The target is NADH-quinone oxidoreductase subunit NuoE from the Terrabacteria group.

Target sequence: MENEQRIKEIIIKYPAERRFSLAVMQDIQRAFNYIPKEAMIELSEYLNVPFSQLYSMATFYKALSLNPKGKYVIKVCDGTACHIRSSMVILSELQKLLGIEAGEITADGLFSVETVNCLGACALAPVMVVNGEYHGKLTPQDLSYILDGYRENSEVPKDDLNLNREGEANV

Starting minibinder: SDDDDVILEFFEDFVEAFEAGEVENHDGMEDTLEALYARMAGKDPEKAERIRRLMERFMEIARRRAQ

Structure prediction before any mutation:
Amino acid sequence: MENEQRIKEIIIKYPAERRFSLAVMQDIQRAFNYIPKEAMIELSEYLNVPFSQLYSMATFYKALSLNPKGKYVIKVCDGTACHIRSSMVILSELQKLLGIEAGEITADGLFSVETVNCLGACALAPVMVVNGEYHGKLTPQDLSYILDGYRENSEVPKDDLNLNREGEANV
Amino acid sequence: SDDDDVILEFFEDFVEAFEAGEVENHDGMEDTLEALYARMAGKDPEKAERIRRLMERFMEIARRRAQ
């Protein structure tokens, strides 16, 4: 089923009245695990509510997200106050390793990457935060090892095929 | 600010619809209202009190329906 059709089915479940705005956004969030931009546009038109107002609500309400969220949400600083030259290298390497850009989710649903203005952790830079867990003084080489740790925690049945432990990361 | 008023109106609209049985409760509403309350408590005590009363109203309705 096309996302557009599924979005429409959710939206028209409710009368075209402003008072259902949050409920529709919650239903879209539940169905997609985020609110697609096309859903925000269609909802704005259907309810006759300014897009900017829906956007403000979606960015404020913690249970709602305009970006798809992986099981592990990775946050990287991109602000000039916390912009240390190496933070952009960390972001670039994450995107390469995961095969996604910031704001996207990996195909297996495990990881998503976000940029934030400031993580408040200047003493730890370069830093990333994964579901509230801080990883500081990073080099690009550290990232693969850390990501593999999260993959193992999420438990992937494929490990049943390995009889020996050969996955030790060497530099 | 105008954004804060808009956000509060969305929550008031939701609780009204919830009270009328027109929408379902979803996880995170209580935590979000607490965050809104905390945001307003140092800025606008009148709005903070509105948010607090809104939270109490929401919780009372939610408990009644859990019967």
């Amino acid at each position: 089923m096309e996302n557009e059709q599924r979005i429409k089915e959710i939206i028209i479940k409710y009368p075209a009245e402003r008072r259902f705005s949050l409920a529709v956004m919650q239903d879209i969030q539940r169905a997609f695990n985020y609110i697609p931009k096309e859903a925000m546009i269609e909802l704005s038109e259907y309810l006759n509510v300014p897009f900017s107002q829906l956007y403000s609500m979606a960015t404020f309400y913690k249970a709602l997200s305009l970006n798809p969220k992986g099981k592990y949400v990775i946050k990287v600083c991109d602000g000039t106050a916390c912009h240390i030259r190496s933070s952009m290298v960390i972001l670039s390497e994450l995107q390469k390793l995961l095969g996604i850009e910031a704001g996207e989710i990996t195909a297996d649903g495990l990881f998503s990457v976000e940029t934030v203005n400031c993580l408040g952790a200047c003493a730890l830079a370069p830093v990333m935060v994964v579901n509230g867990e801080y990883h500081g003084k990073l080099t690009p080489q550290d990232l693969s090892y850390i990501l593999d740790g999260y993959r193992e925690n999420s438990e992937v049945p494929k490990d049943d095929l390995n009889l020996n432990r050969e996955g030790e990361a060497n530099v | 600010s105008d954004d804060d008023d808009v956000i509060l109106e969305f929550f008031e609209d939701f609780v009204e619809a919830f009270e009328a049985g027109e929408v379902e409760n979803h996880d995170g509403m209580e935590d979000t209202l607490e965050a809104l309350y905390a945001r307003m408590a140092g800025k606008d005590p009148e709005k903070a009190e509105r948010i607090r009363r809104l939270m109490e109203r929401f919780m009372e309705i939610a408990r009644r329906r859990a019967q």

All structures and binding effects described here are computed predictions, not measurements.

## Variant 1: L36Q

Carrying L36Q, the binder is predicted to bind about as well as the starting design, which remains the incumbent. Leu36, in the binder's second helix, rests against target Phe60, and glutamine keeps that contact. Its methylene groups can probably stand in for leucine here.

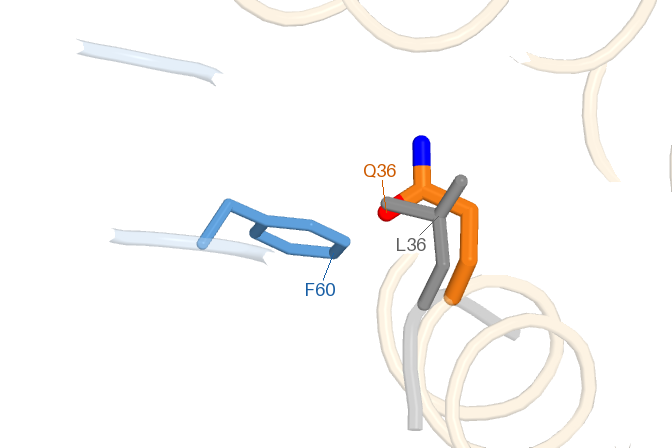
L36Q beside target Phe60, with the old side chain in gray, the new one in orange and target residues in blue. Throughout, dashed lines are the polar contacts of just the one model drawn; a bond that most other predictions lack is treated as absent in the text.

## Variant 2: E22L

If E22L is introduced, predicted binding stays about the same. Glu22, in the binder's loop, forms a salt bridge with target Arg19 and lies against target Phe20. Leucine keeps only the Phe20 contact, so either the bridge is worth little or nonpolar packing makes up for it.

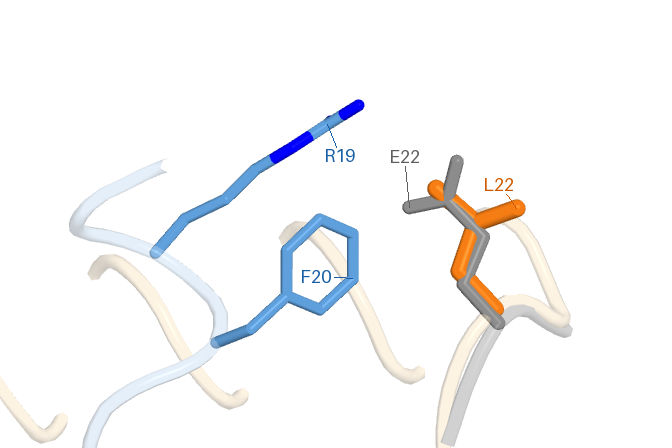
E22L with target Arg19 and Phe20.

## Variant 3: F10W

Relative to the incumbent, F10W makes the modelled interaction weaker. Phe10, in the binder's first helix, nestles among target Arg18, Ser21, Val49, Gln53, Leu54 and Met57. Tryptophan reaches target Met25 but gives up Arg18 and Val49, suggesting that its larger ring fits this pocket less well.

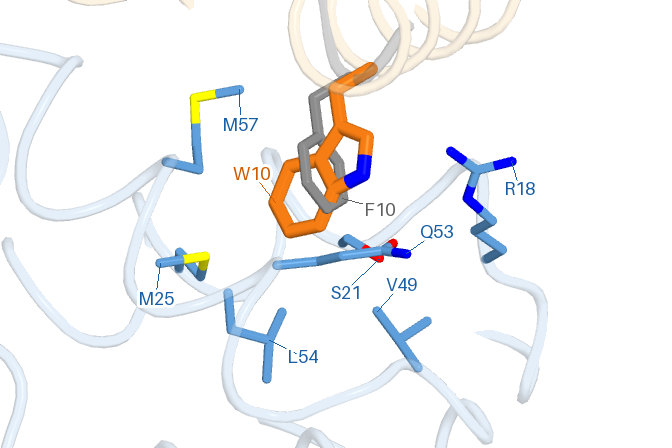
F10W among target Arg18, Ser21, Met25, Val49, Gln53, Leu54 and Met57.

## Variant 4: D13E

Our calculations indicate that D13E is neutral toward complex formation. Either acid at this first-helix position pairs with target Arg18 and touches target Arg19. The longer glutamate also lies along Arg18, while binder Phe10 loses contact with that arginine and with target Val49.

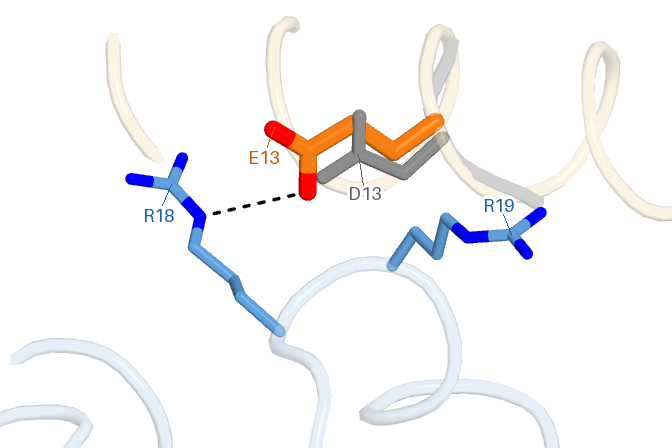
D13E with target Arg18 and Arg19.

## Variant 5: V23K

The predicted outcome of V23K is a large loss of binding. Val23, in the binder's loop, covers target Phe20 and Ala23. Lysine leaves Phe20, though it gains a hydrogen bond to the Ala23 backbone, contact with target Gln26 and a salt bridge with target Asp27. These apparently cannot repay the cost of putting a long, charged side chain on a small nonpolar patch.

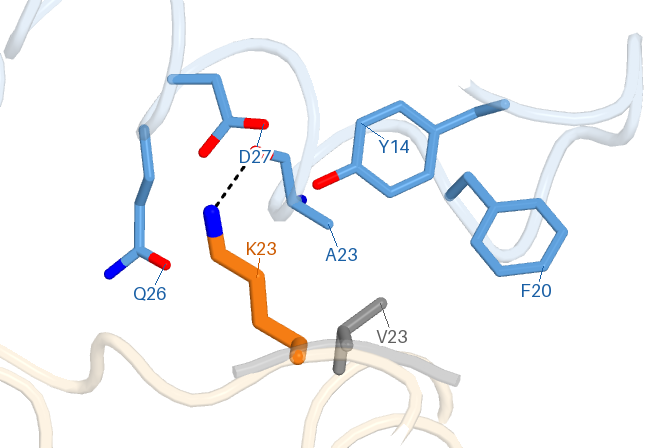
V23K with target Tyr14, Phe20, Ala23, Gln26 and Asp27.

## Variant 6: F10V

Carrying F10V, the binder is predicted to bind less well than the incumbent. Of the phenylalanine's partners, valine reaches only target Met57. Binder Ile7 and Phe11 also lose contact with Met57, and Phe11 with target Phe60, so underfilling the pocket seems to loosen the surrounding packing.

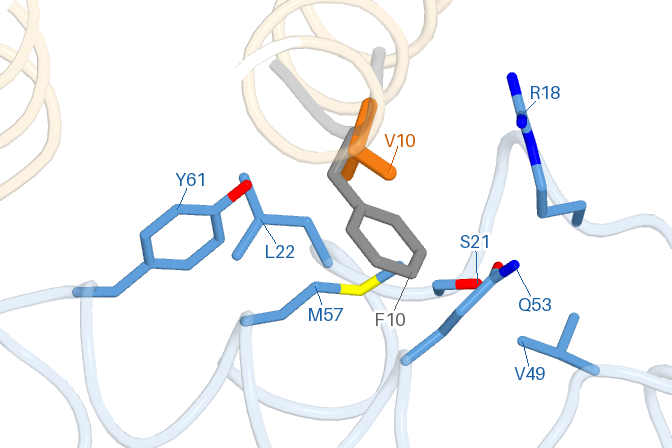
F10V among target Arg18, Ser21, Leu22, Val49, Gln53, Met57 and Tyr61.

## Variant 7: L36T

With L36T, binding is expected to stay about the same. Threonine still touches target Phe60, as leucine and glutamine do. The position appears to accept varied side chains that offer the ring some carbon surface.

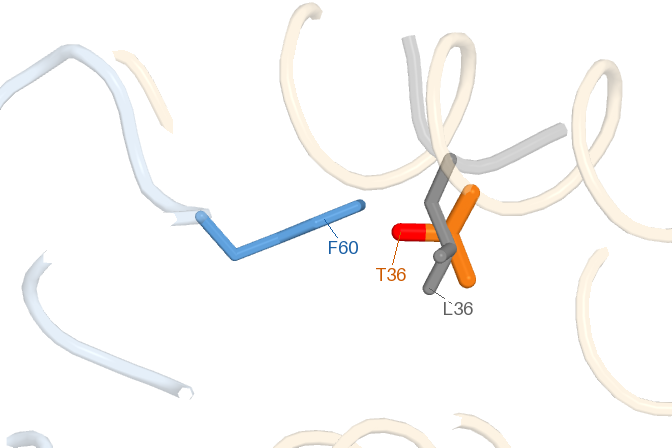
L36T beside target Phe60.

## Variant 8: V23A

Relative to the incumbent, V23A makes the predicted interaction neither stronger nor weaker. Alanine loses target Phe20 and only grazes target Ala23, while binder Ala17 picks up contact with Phe20. This suggests that lysine's trouble comes more from its bulk or charge than from the missing valine.

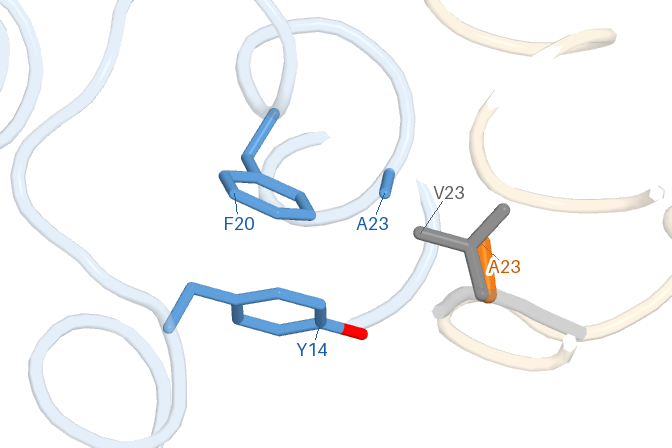
V23A with target Tyr14, Phe20 and Ala23.

## Variant 9: F14W

The calculations find F14W neutral toward complex formation. Phe14, in the binder's first helix, sits against target Leu22 and Ala23. Tryptophan keeps Leu22 and trades Ala23 for a hydrogen bond to target Gln26, plausibly an even exchange.

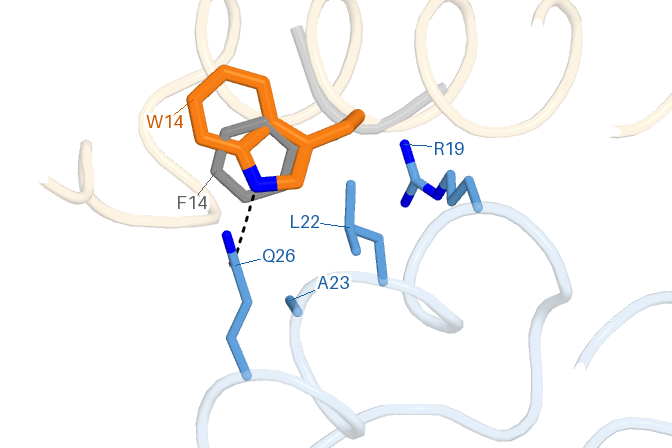
F14W with target Arg19, Leu22, Ala23 and Gln26.

## Variant 10: D3S

The computed outcome of D3S is no real change in binding. Near the start of the binder's first helix, aspartate and serine alike merely brush target Ser56, so the charge seems to matter little.

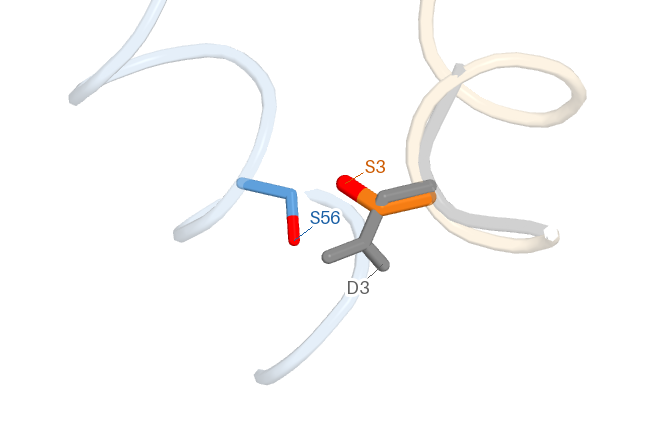
D3S near target Ser56.

## Variant 11: G28D

Carrying G28D, the binder has better predicted binding, and this variant becomes the incumbent. Position 28, early in the second helix, only skims target Tyr61 before and after, so its own contacts do not explain the gain. Nearby, binder Phe14 and Asp27 engage target Gln26, the latter through a hydrogen bond, and binder His26 shifts from Gln26 to target Arg30. Replacing a flexible glycine with aspartate, which suits the beginning of a helix, may steady this region.

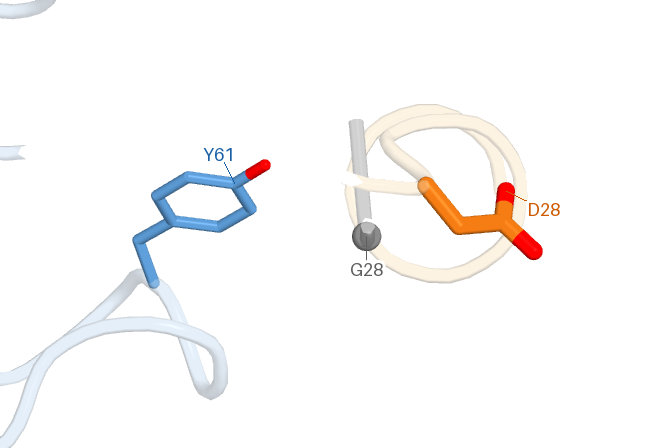
G28D near target Tyr61.

## Variant 12: F10Y

If F10Y is added to the incumbent, binding is predicted to weaken. Tyrosine forms a hydrogen bond with target Gln53 but loses target Leu54. A hydroxyl is costly to strip of water, and the new bond may not cover that cost. With tryptophan and valine also faring worse, the pocket looks closely matched to phenylalanine.

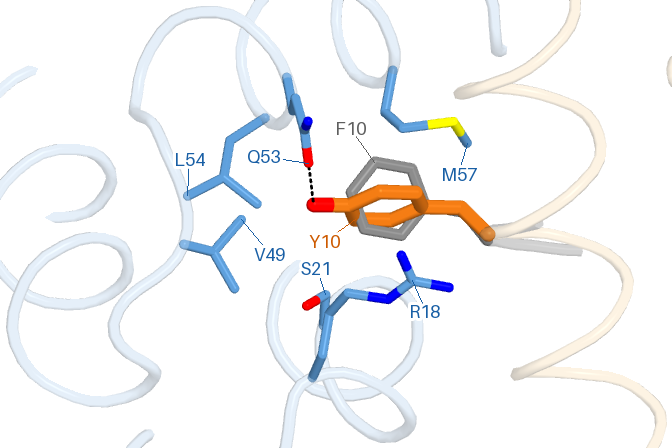
F10Y among target Arg18, Ser21, Val49, Gln53, Leu54 and Met57.

## Variant 13: F14Y

Relative to the incumbent, F14Y weakens the modelled interaction. Phenylalanine now touches target Leu22, Ala23 and Gln26, whereas tyrosine keeps only Leu22. Binder Phe11 also loses target Tyr61, and nearby hydrogen bonds rearrange. Unlike tryptophan, tyrosine makes no hydrogen bond of its own to offset the lost packing, which may explain the difference.

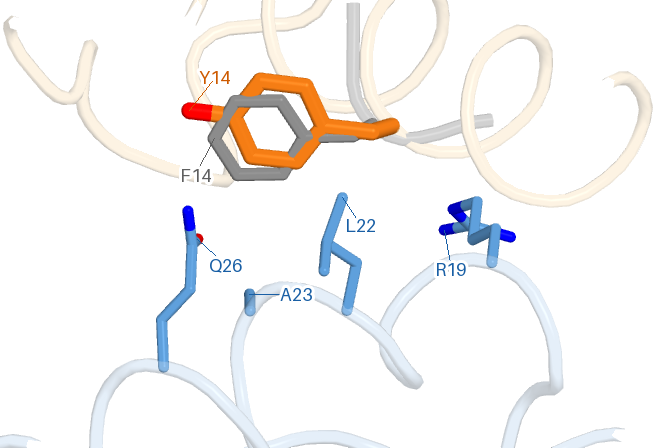
F14Y with target Arg19, Leu22, Ala23 and Gln26.

## Variant 14: E9K

Our calculations indicate that E9K neither favors nor disfavors the complex. Glu9, in the binder's first helix, forms a salt bridge with target Arg18, which lysine hardly reaches. The charge reversal may be tolerated because binder Asp13 still pairs with that arginine.

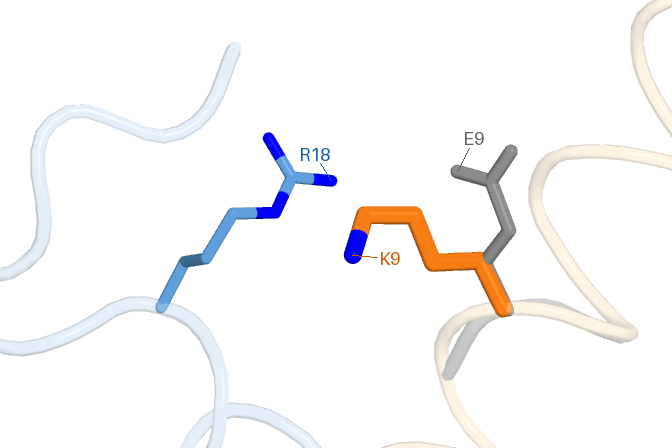
E9K near target Arg18, with the old binder laid onto the new pose.

## Variant 15: T32N

The predicted outcome of T32N is a gain in binding, and the incumbent now carries G28D/T32N. Thr32, in the binder's second helix, contacts target Phe60 and Tyr61. Asparagine gives up Phe60, keeps Tyr61, and both touches target Lys62 and hydrogen-bonds to its backbone. Its amide suits a target loop with backbone groups available for pairing, which probably accounts for the gain.

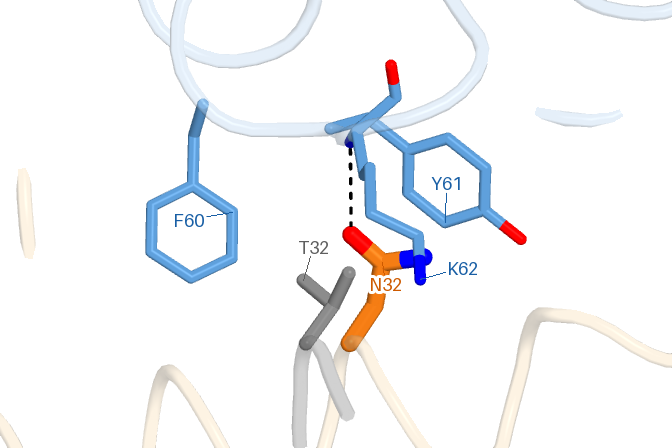
T32N with target Phe60, Tyr61 and Lys62.

## Variant 16: A20E

Carrying A20E, the binder is unchanged in predicted binding. Neither alanine nor glutamate at this first-helix position makes lasting contact with the target, so the added charge probably just meets solvent.

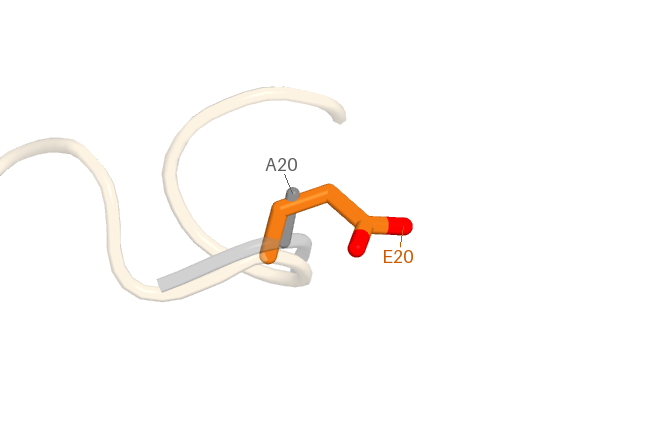
A20E, with no target residue close enough to be drawn.

## Variant 17: V23I

If V23I is introduced, binding is expected to weaken. Isoleucine retains target Phe20 and Ala23, and new backbone hydrogen bonds link binder Asp27 to target Gln26 and Tyr61, and binder Met29 to Tyr61. These contacts do not explain the loss. Since alanine is tolerated and lysine is not, the site may have little room beyond valine.

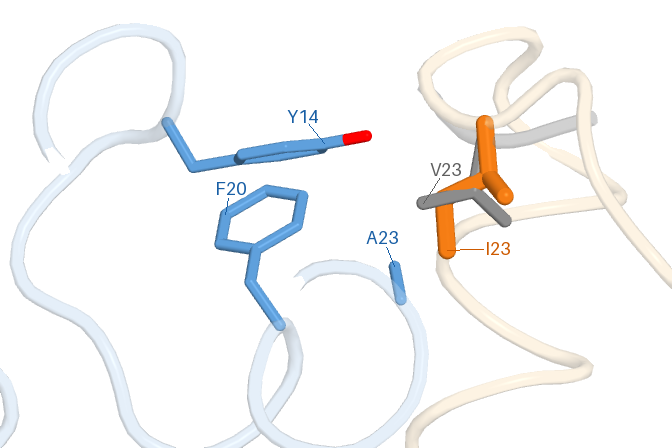
V23I with target Tyr14, Phe20 and Ala23.

## Variant 18: A17L

Relative to the incumbent, A17L leaves the predicted interaction about as strong. Leucine at this first-helix position settles against target Arg19 and Phe20, which alanine only grazes. However, binder Asp13 loses its salt bridge to target Arg18, and binder Phe10 loses target Val49 and Leu54, so the gains and losses may cancel.

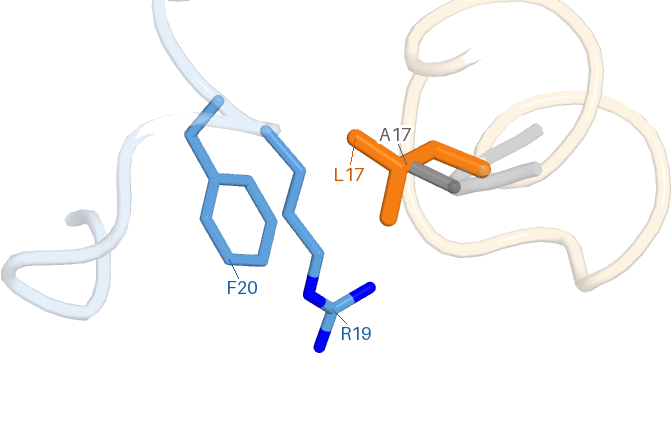
A17L with target Arg19 and Phe20.

## Variant 19: V6Q

The calculations find V6Q neutral toward complex formation. Val6, in the binder's first helix, leans on target Gln53. Glutamine keeps that contact and adds hydrogen bonds to Gln53 and target Arg18, but such bonds may do little more than replace those made with water.

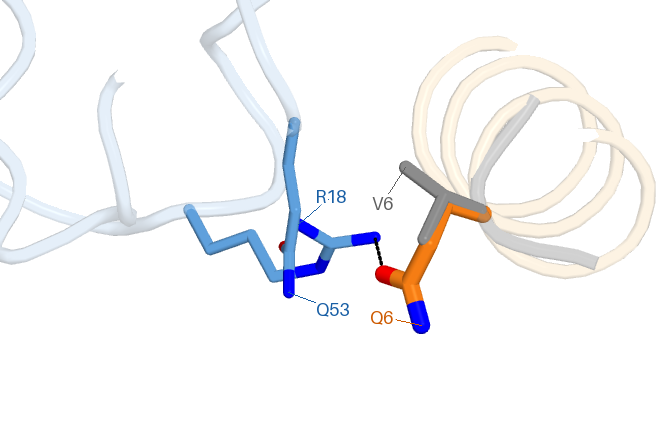
V6Q with target Arg18 and Gln53.

## What the target wants

The best design carries G28D/T32N and is predicted to bind far better than the starting design.

Final sequence: SDDDDVILEFFEDFVEAFEAGEVENHDDMEDNLEALYARMAGKDPEKAERIRRLMERFMEIARRRAQ

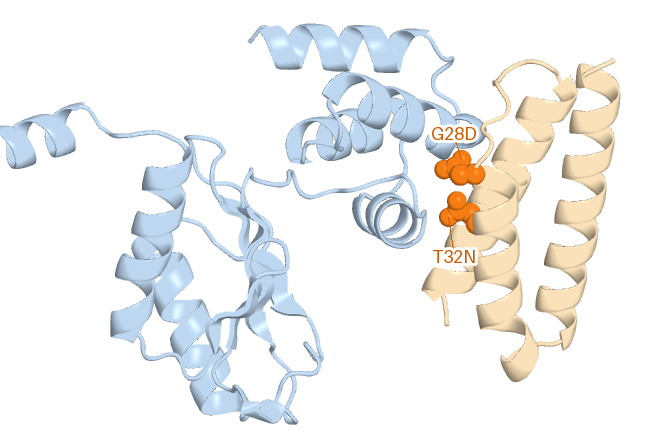
The final complex, with the target in pale blue, the binder in pale orange and the side chains that differ from the start as orange spheres.

The predictions favor a nonpolar core on the binder's first helix. Position 10 needs phenylalanine in the pocket lined by target Val49, Leu54 and Met57, where valine, tryptophan and tyrosine all do worse. Position 14 takes phenylalanine or tryptophan against target Leu22, but not tyrosine. Binder Ile7 and Phe11 extend this core over target Met57 and Phe60, though neither is varied here. In the binder's loop, position 23 is best kept small and nonpolar, as valine or alanine, avoiding isoleucine and especially lysine.

On the second helix, the predictions favor polar side chains facing the target's Tyr61–Lys62 loop. In the final model, binder Asp28 hydrogen-bonds to Tyr61 and binder Asn32 to the backbone of Lys62.

Binder positions 3, 6, 9, 13, 17, 20, 22 and 36 tolerate the single mutations tried. The salt bridges from binder Glu9 and Glu22 each appear dispensable, and an extra polar bond alone is no assurance of better predicted binding, especially when it comes at the expense of a snug nonpolar fit.